Target, a cyclase protein from leotiomyceta (possibly one domain of it): MGRTAEDFAKSSHPSGVHHFSAKGIAGRAIFIDWYAWALKNGLSVDGMTNQSVEWAELVQVLEHQNMSPDDFRPGDILIIRFGYIAQYEEMDDSKRDKLNELYKTQKPENIGIRPSEEFLKFLWDKKIAAVGGDSRSFEVWPCQELEWHLHEWLLAGWGMTIGELFDLEALSRIRGVASPPNALAFF

Starting binder, a 65-residue minibinder: GSSGKVAALLIIKLGPDRPVVLLMMRPDFDPDDPDDVAELEEAVAAIREQLGPDTQIIIQLPRRR

This is the structural model for those sequences.
Amino acid sequence: MGRTAEDFAKSSHPSGVHHFSAKGIAGRAIFIDWYAWALKNGLSVDGMTNQSVEWAELVQVLEHQNMSPDDFRPGDILIIRFGYIAQYEEMDDSKRDKLNELYKTQKPENIGIRPSEEFLKFLWDKKIAAVGGDSRSFEVWPCQELEWHLHEWLLAGWGMTIGELFDLEALSRIRGVASPPNALAFF
Amino acid sequence: GSSGKVAALLIIKLGPDRPVVLLMMRPDFDPDDPDDVAELEEAVAAIREQLGPDTQIIIQLPRRR
């Protein structure tokens, strides 16, 4: 195992609420809501398959959000909503139970970003500290590009943390609608 | 009591508008424990003192199961 994400992206970050910085993780993140963009554009999404999300698509989503890759600063965390949690919660109980049983002994297919040299270069050039998403593997599973396998590059090579199974539904709702300042997270 | 039920605090940029704060609680956070709730309320107050009273905060609690 190589270095941690903090070793590579050494934080010069705003730790604006500093009484949490000594005991937990604090940082700035940029949220890309690919699932909302995909649905708006009429794309079929199935989070329980090996559907690939391309970096070029994520750049288009950033533009839809009035952002660009240039908005990333060193130490930023990249968070992507693929729609896995939304679709998991929409499953009927029988399908959900079958999926949960499969995960006891296997690793079923799931949606995620397709590994690519361009994406890895972006993460390196922007000094991204960590990545995360709402799917089970962040990258598309099983890996379709063994040369660029993200778990090998990020974990073994760079020591970058990969976050999985984030519940991003509340963030997606706030992005699409102006919300009162007192809105609380939902589970 | 507990010295840290906050797992993460992320200032999340969603676009050009003001960021949203995602406040993630540790798996052992108990919403029925007054000390845990007080820690959460203090975190929210500290965030709004630092970033403004209108700061949107999403609290992610551990899933029960």

## The site

The starting binder laid its first strand along the target strand running from I25 to F31. Binder residues A7, L9 and I11 held that edge through backbone-backbone hydrogen bonds to the target's I25, G27 and A29. K13 paired the same way with A29 and F31, although its positive charge sat close to the target's R28.

Beside this strand, the target offers a greasy helical patch, A170, L171 and I174, which was met by the binder's I12, V20 and I58. Binder M24 lay against the target's F166, Q60 against D167, and R63 formed a salt bridge with E89. Binder residues A8 and L10 made only light contact.

The structures are modelled, and the verdicts on binding reflect how good each interface is predicted to be; no experiment stands behind either.

## Mutant 1: A7T

The binder was altered by A7T, and its predicted grip on the target was kept about as it was. The best design so far remained the starting one.

A7 sits on the first strand, where its backbone pairs with the target's I25. T7 kept that pairing, which makes sense because the bond belongs to the backbone and not to the side chain. The pose shifted a little, and binder M24 lost its contact with the target's F166, without a visible cost in the prediction.

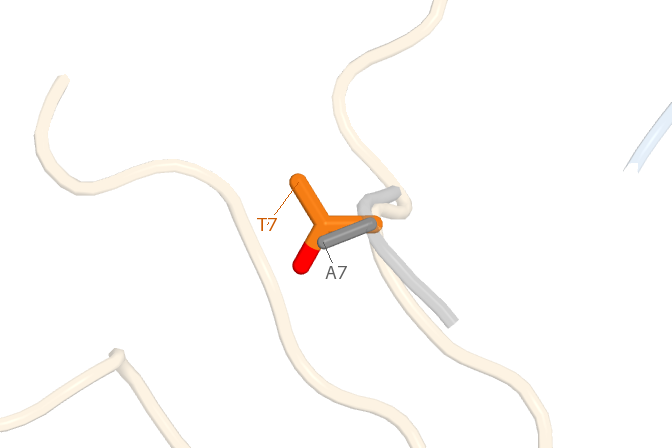
Close-up of A7T, with the old side chain in gray and the new one in orange; target residues are blue in these views, but none is close enough to be drawn here. Each close-up shows one of several predicted models, with close polar atoms joined by dashes; the text goes by what most predictions agree on, which may be fewer bonds.

## Mutant 2: V6S and A8N

V6S with A8N: probably a worse binder, by the prediction. The pair was dropped.

V6 lies in the loop leading into the first strand and had no lasting contact with the target. A8, on the strand itself, just grazed the target's I25. With both mutations in place the model did not settle on a pose it could trust, so there are no new contacts to compare. Polar side chains may suit the nonpolar surroundings of I25 poorly, but the two mutations came together and neither can be blamed alone.

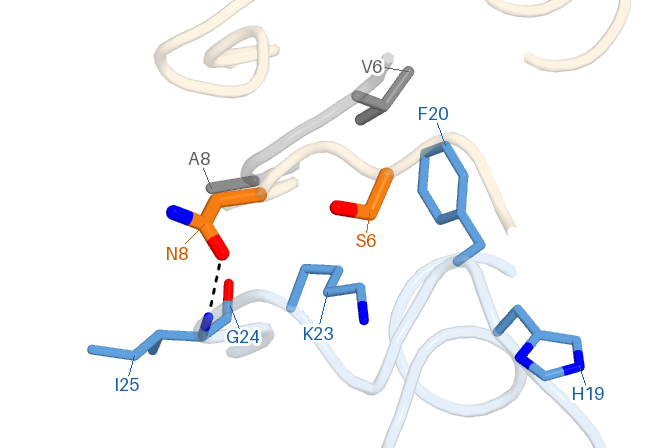
Close-up of V6S and A8N, with the target's H19, F20, K23, G24 and I25.

## Mutant 3: L10W and P62I

Under L10W and P62I, binding to the target was predicted to be worse, and the best design so far stayed in place.

L10 is on the first strand, lightly touching the target's G27, I77 and I79. P62 sits in a loop near the binder's end, without a steady partner on the target. Again no reliable pose emerged, so the contacts cannot say which mutation did the harm, or how.

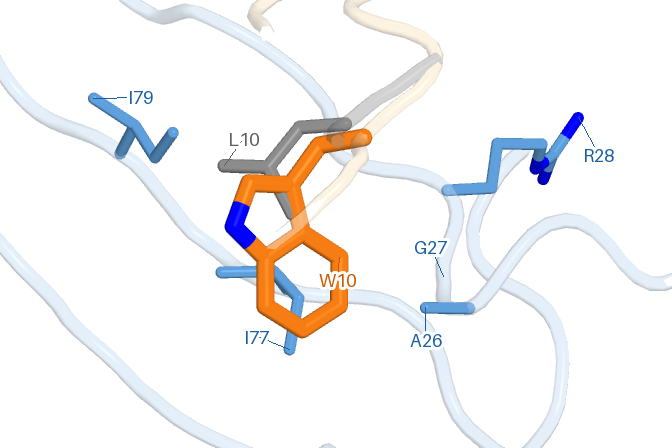
Close-up of L10W, with the target's A26, G27, R28, I77 and I79.

## Mutant 4: I58Y

Carrying I58Y, the modelled complex appeared about as stable as the best design so far, which was therefore kept.

I58, on the binder's third strand, lay against the target's A170, L171 and I174. Y58 held on to I174 and reached A185, but gave up A170 and L171. The pose shifted, bringing binder residues L22 and I59 onto the target's F187 and F186, while M24 again left F166. Contacts gained and contacts lost may simply have balanced.

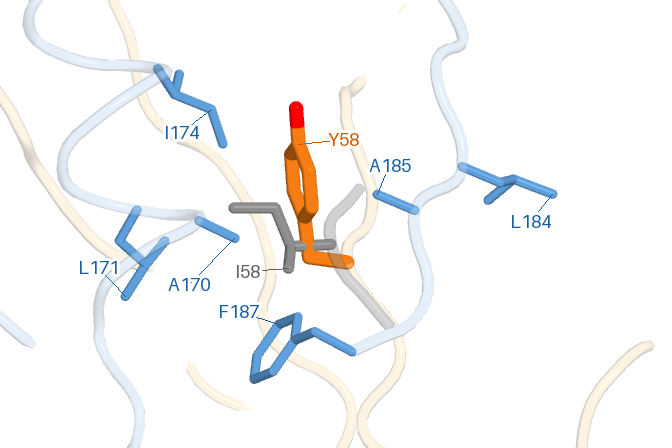
Close-up of I58Y, with the target's A170, L171, I174, L184, A185 and F187.

## Mutant 5: V20F

With V20F, predicted binding came out weaker than for the best design so far, and the mutation was not carried forward.

V20 is on the second strand, tucked against the target's L171 and I174. Phenylalanine is also nonpolar, so greasiness was not what changed; size was. The larger ring may not have fitted where valine did. That is only an inference, since the model gave no dependable pose for this mutant.

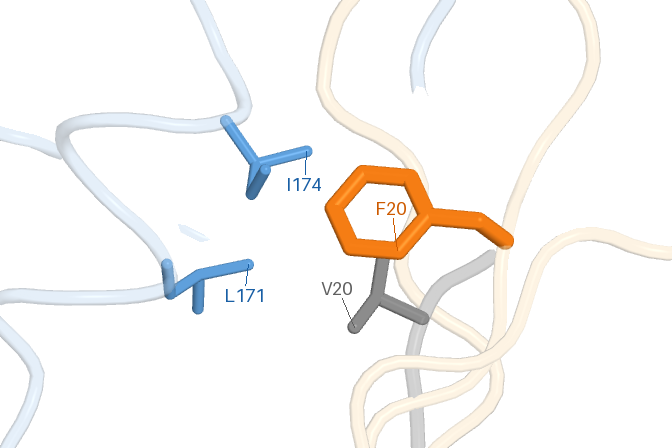
Close-up of V20F, with the target's L171 and I174.

## Mutant 6: A8L and L10I

A note on A8L with L10I: together they weakened the predicted affinity for the target. The starting design was still the one to beat.

Both positions are on the first strand, A8 by the target's I25 and L10 by G27, I77 and I79. Both replacements are nonpolar, so lost greasiness does not account for the result. With no confident pose, the contacts offer no explanation, and the two mutations cannot be separated.

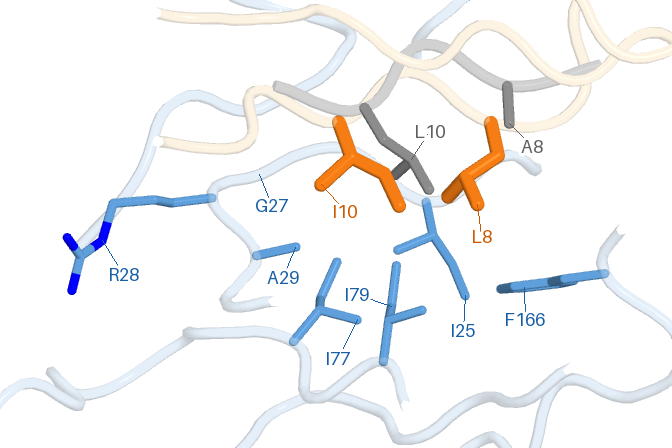
Close-up of A8L and L10I, with the target's I25, G27, R28, A29, I77, I79 and F166.

## Mutant 7: I58L

The binder was altered by I58L, and its predicted grip on the target was tightened. This mutant became the best design so far.

L58 kept all three of the old contacts, with the target's A170, L171 and I174, and added A185 and F187. The pose shifted, and binder I57 gained a backbone pairing with the target's A183. Leucine and isoleucine are equally greasy and equal in size, but branch differently. That difference may have let leucine extend its reach without giving anything up, whereas Y58 had traded old contacts for new ones.

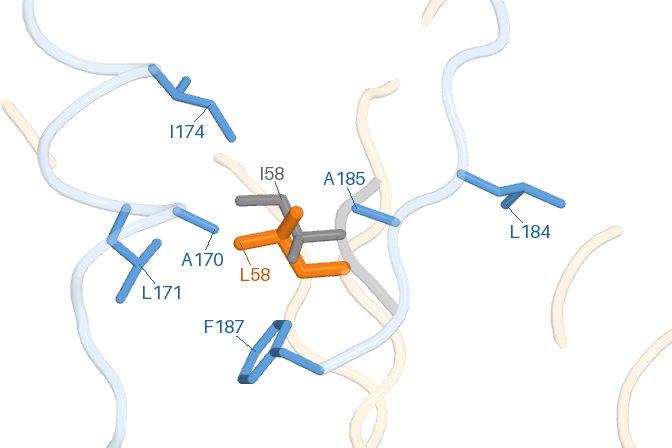
Close-up of I58L, with the target's A170, L171, I174, L184, A185 and F187.

## Mutant 8: A8W

A8W, made on top of L58: probably a far better binder, by the prediction. It became the best design so far.

A8 had touched only the target's I25. W8 kept I25 and also covered A130, T161, G163 and F166. Its neighbours shifted too, with binder L9 now against the target's A26 and L10 against A29 and I77. K13 lost its backbone pairing with A29, but its charge also moved away from R28. The likeliest reason for the large gain is the broad aromatic surface of tryptophan, which filled space that alanine had left empty.

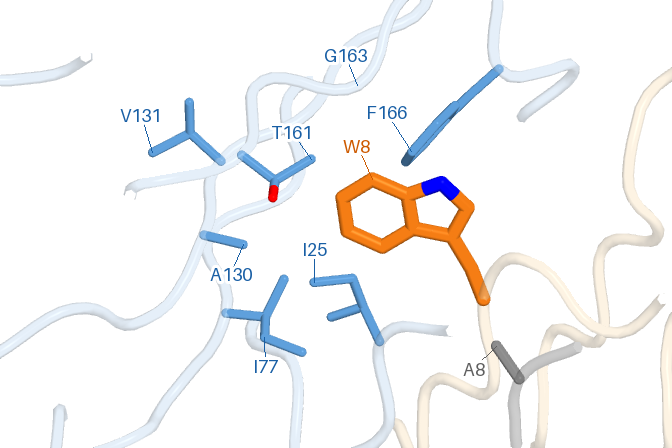
Close-up of A8W, with the target's I25, I77, A130, V131, T161, G163 and F166.

## Mutant 9: L9F

Under L9F, binding to the target was predicted to be worse, so L9 was retained.

L9 pairs through its backbone with the target's I25 and G27, and its side chain lay on A26. F9 kept all of this and added contacts with the target's F8 and F20. Elsewhere, binder I12 came off A29 and Q50 came off V17. On paper the mutation gained at its own position, so the contacts do not clearly explain the poorer prediction.

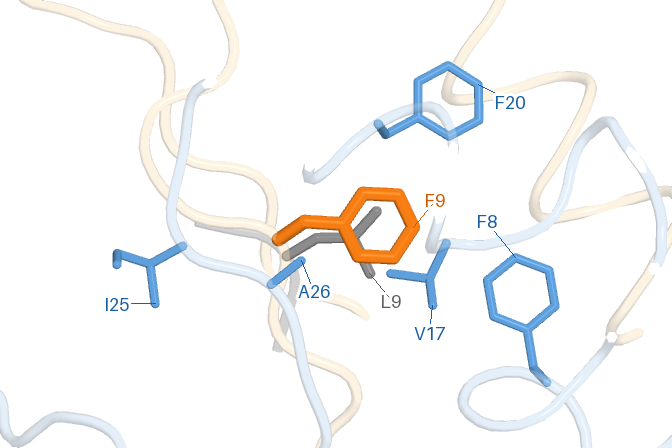
Close-up of L9F, with the target's F8, V17, F20, I25 and A26.

## Mutant 10: W8F

Carrying W8F, the modelled complex appeared far less stable than the best design so far, and W8 was kept.

The pose moved, and F8 lost every contact W8 had made, resting instead on the target's A9. Binder A7 lost its backbone pairing with I25, and K13 was once more close to the like-charged R28. Phenylalanine is aromatic but smaller than tryptophan, which suggests that an aromatic ring alone is not enough to fill this spot.

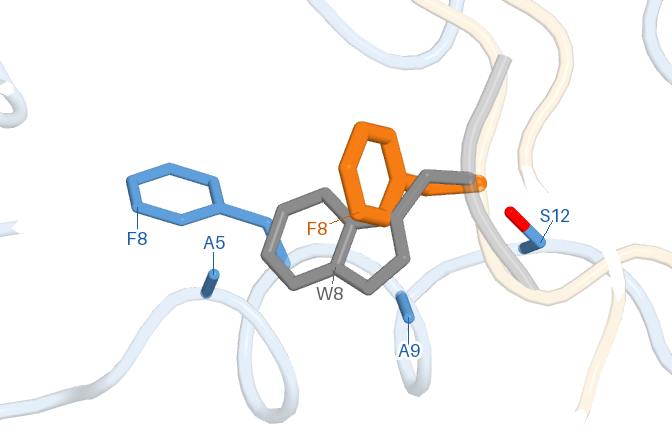
Close-up of W8F, with the old binder laid onto the new pose and the target's A5, F8, A9 and S12.

## Mutant 11: I12V and K13P

With I12V and K13P, predicted binding came out stronger than for the best design so far, and the pair was carried forward.

Both are on the first strand. I12 had touched the target's A29 and L171; V12 kept only L171, while binder V20 regained its own contact with L171. K13 had no steady partner by this stage, and P13 now lay against the target's R28. Replacing a positive residue with a neutral one beside an arginine may have helped. Still, the mutations arrived together, so the credit cannot be divided.

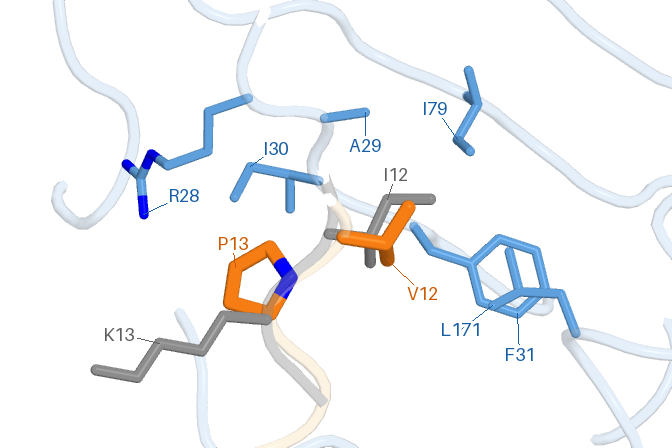
Close-up of I12V and K13P, with the target's R28, A29, I30, F31, I79 and L171.

## Mutant 12: W8L

A note on W8L: it greatly weakened the predicted affinity for the target, and W8 stayed.

L8 held on to the target's I25 and F166 but lost A130, T161 and G163. As the pose shifted, binder V20 left L171, and Q60 lost its hydrogen bond to the backbone of L165. Leucine is greasy but much smaller than tryptophan, so it probably left part of the pocket uncovered.

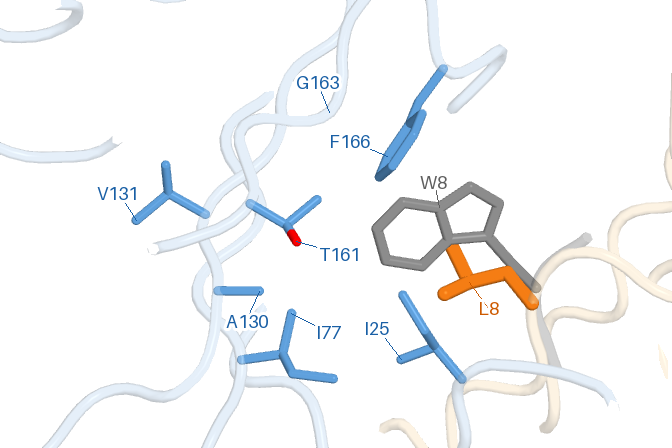
Close-up of W8L, with the target's I25, I77, A130, V131, T161, G163 and F166.

## Mutant 13: R18W

The binder was altered by R18W, and its predicted grip was kept about as it was. The best design so far did not change.

R18, on the second strand, made a side-chain hydrogen bond to the backbone of the target's I174. W18 gave that up and lay against I174 and A178 instead. One polar contact was exchanged for nonpolar ones, apparently at even value.

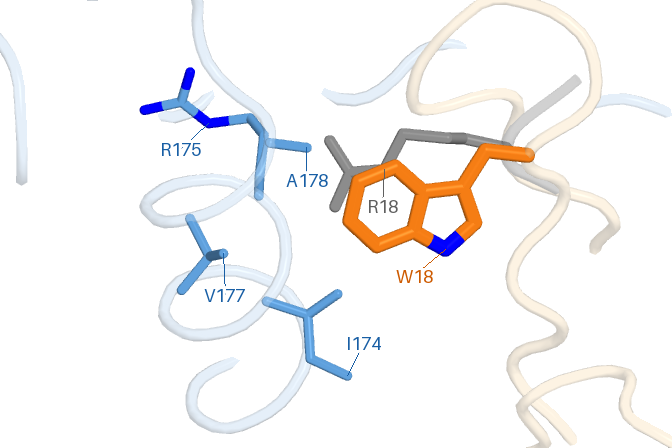
Close-up of R18W, with the target's I174, R175, V177 and A178.

## Mutant 14: D35E and Q60Y

D35E with Q60Y: probably a neutral change, by the prediction, and not carried forward.

D35, on the binder's helix, had no steady contact with the target, and neither did E35. Q60, on the third strand, had side-chain hydrogen bonds to the backbone of the target's L165 and D167. Y60 kept the one to D167 and its packing there, but lost L165. Tyrosine can also hydrogen bond, which may be why the swap was tolerated.

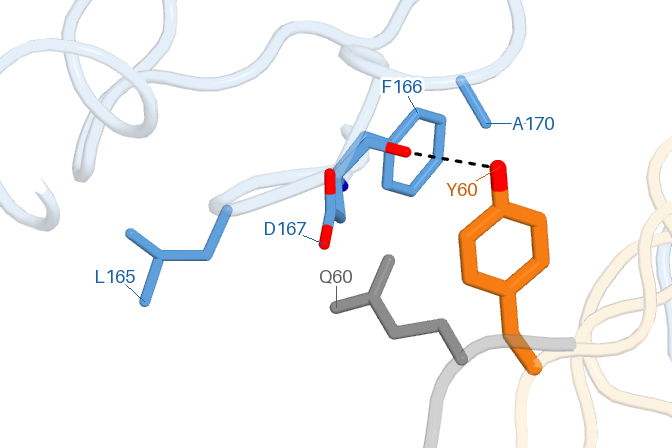
Close-up of Q60Y, with the target's L165, F166, D167 and A170.

## Mutant 15: R18W and P19E

Under R18W and P19E, predicted binding was essentially unaffected, and the best design so far was left as it stood.

W18 again exchanged the hydrogen bond to I174 for packing on the target's I174 and A178. P19 had no steady contact with the target and E19 found none, so there was little for that mutation to alter. Binder L14 lost its contact with I174, with no evident penalty.

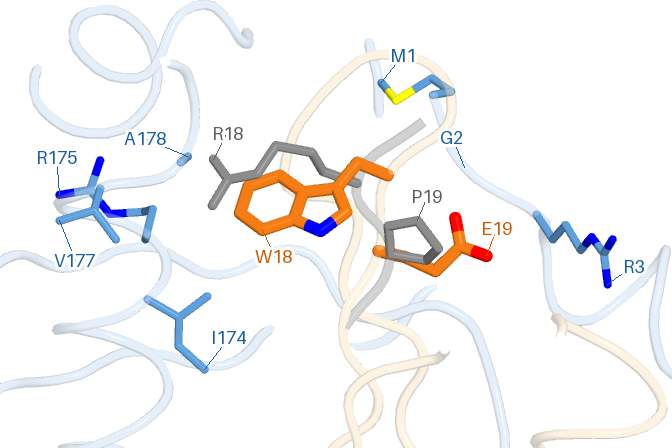
Close-up of R18W and P19E, with the target's M1, G2, R3, I174, R175, V177 and A178.

## The final design

The best design overall was the I12V and K13P mutant, which also carried I58L and A8W. It was predicted to bind far better than the starting binder, with a confidently modelled interface.

Final binder: GSSGKVAWLLIVPLGPDRPVVLLMMRPDFDPDDPDDVAELEEAVAAIREQLGPDTQILIQLPRRR

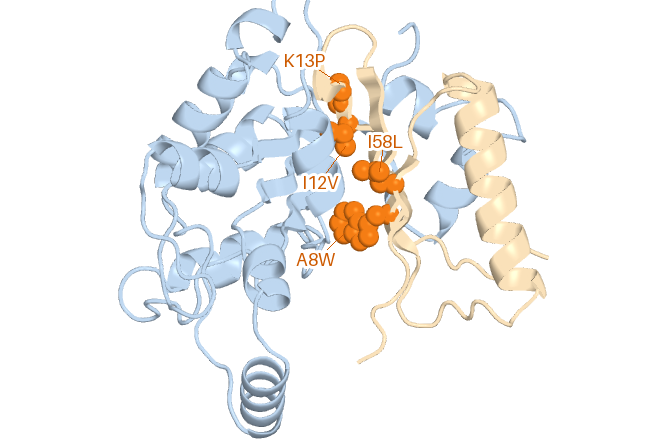
The whole final complex, with the target in pale blue, the binder in pale orange and the side chains that differ from the start as orange spheres.

## What this target wants from a binder

The predictions favor a first strand that pairs, backbone to backbone, with the target's I25, G27 and A29, as binder residues A7, L9 and I11 do. Position 7 tolerated threonine, while position 9 did better with leucine than with phenylalanine.

Position 8 matters most among those tested. It calls for tryptophan, large enough to cover the target's I25, A130, T161, G163 and F166 together. Phenylalanine and leucine were both predicted to be far worse there.

Against the target's A170, L171 and I174, the predictions favor fitted aliphatic side chains: leucine at 58, and valine rather than phenylalanine at 20. Valine at 12 with proline at 13 was favored as a pair, and avoiding a positive charge beside the target's R28 is a sensible, though unproven, reading of it. Leucine is the safer choice at position 10, though both alternatives were tried only alongside other mutations.

Positions 18 and 60 look more forgiving, provided that some contact with I174 and D167 remains. The salt bridge from binder R63 to the target's E89 was present at the start and the end, but was never tested. What to avoid, above all, is shrinking the side chain at position 8, or assuming that extra contacts, such as those of F9, must mean a better binder.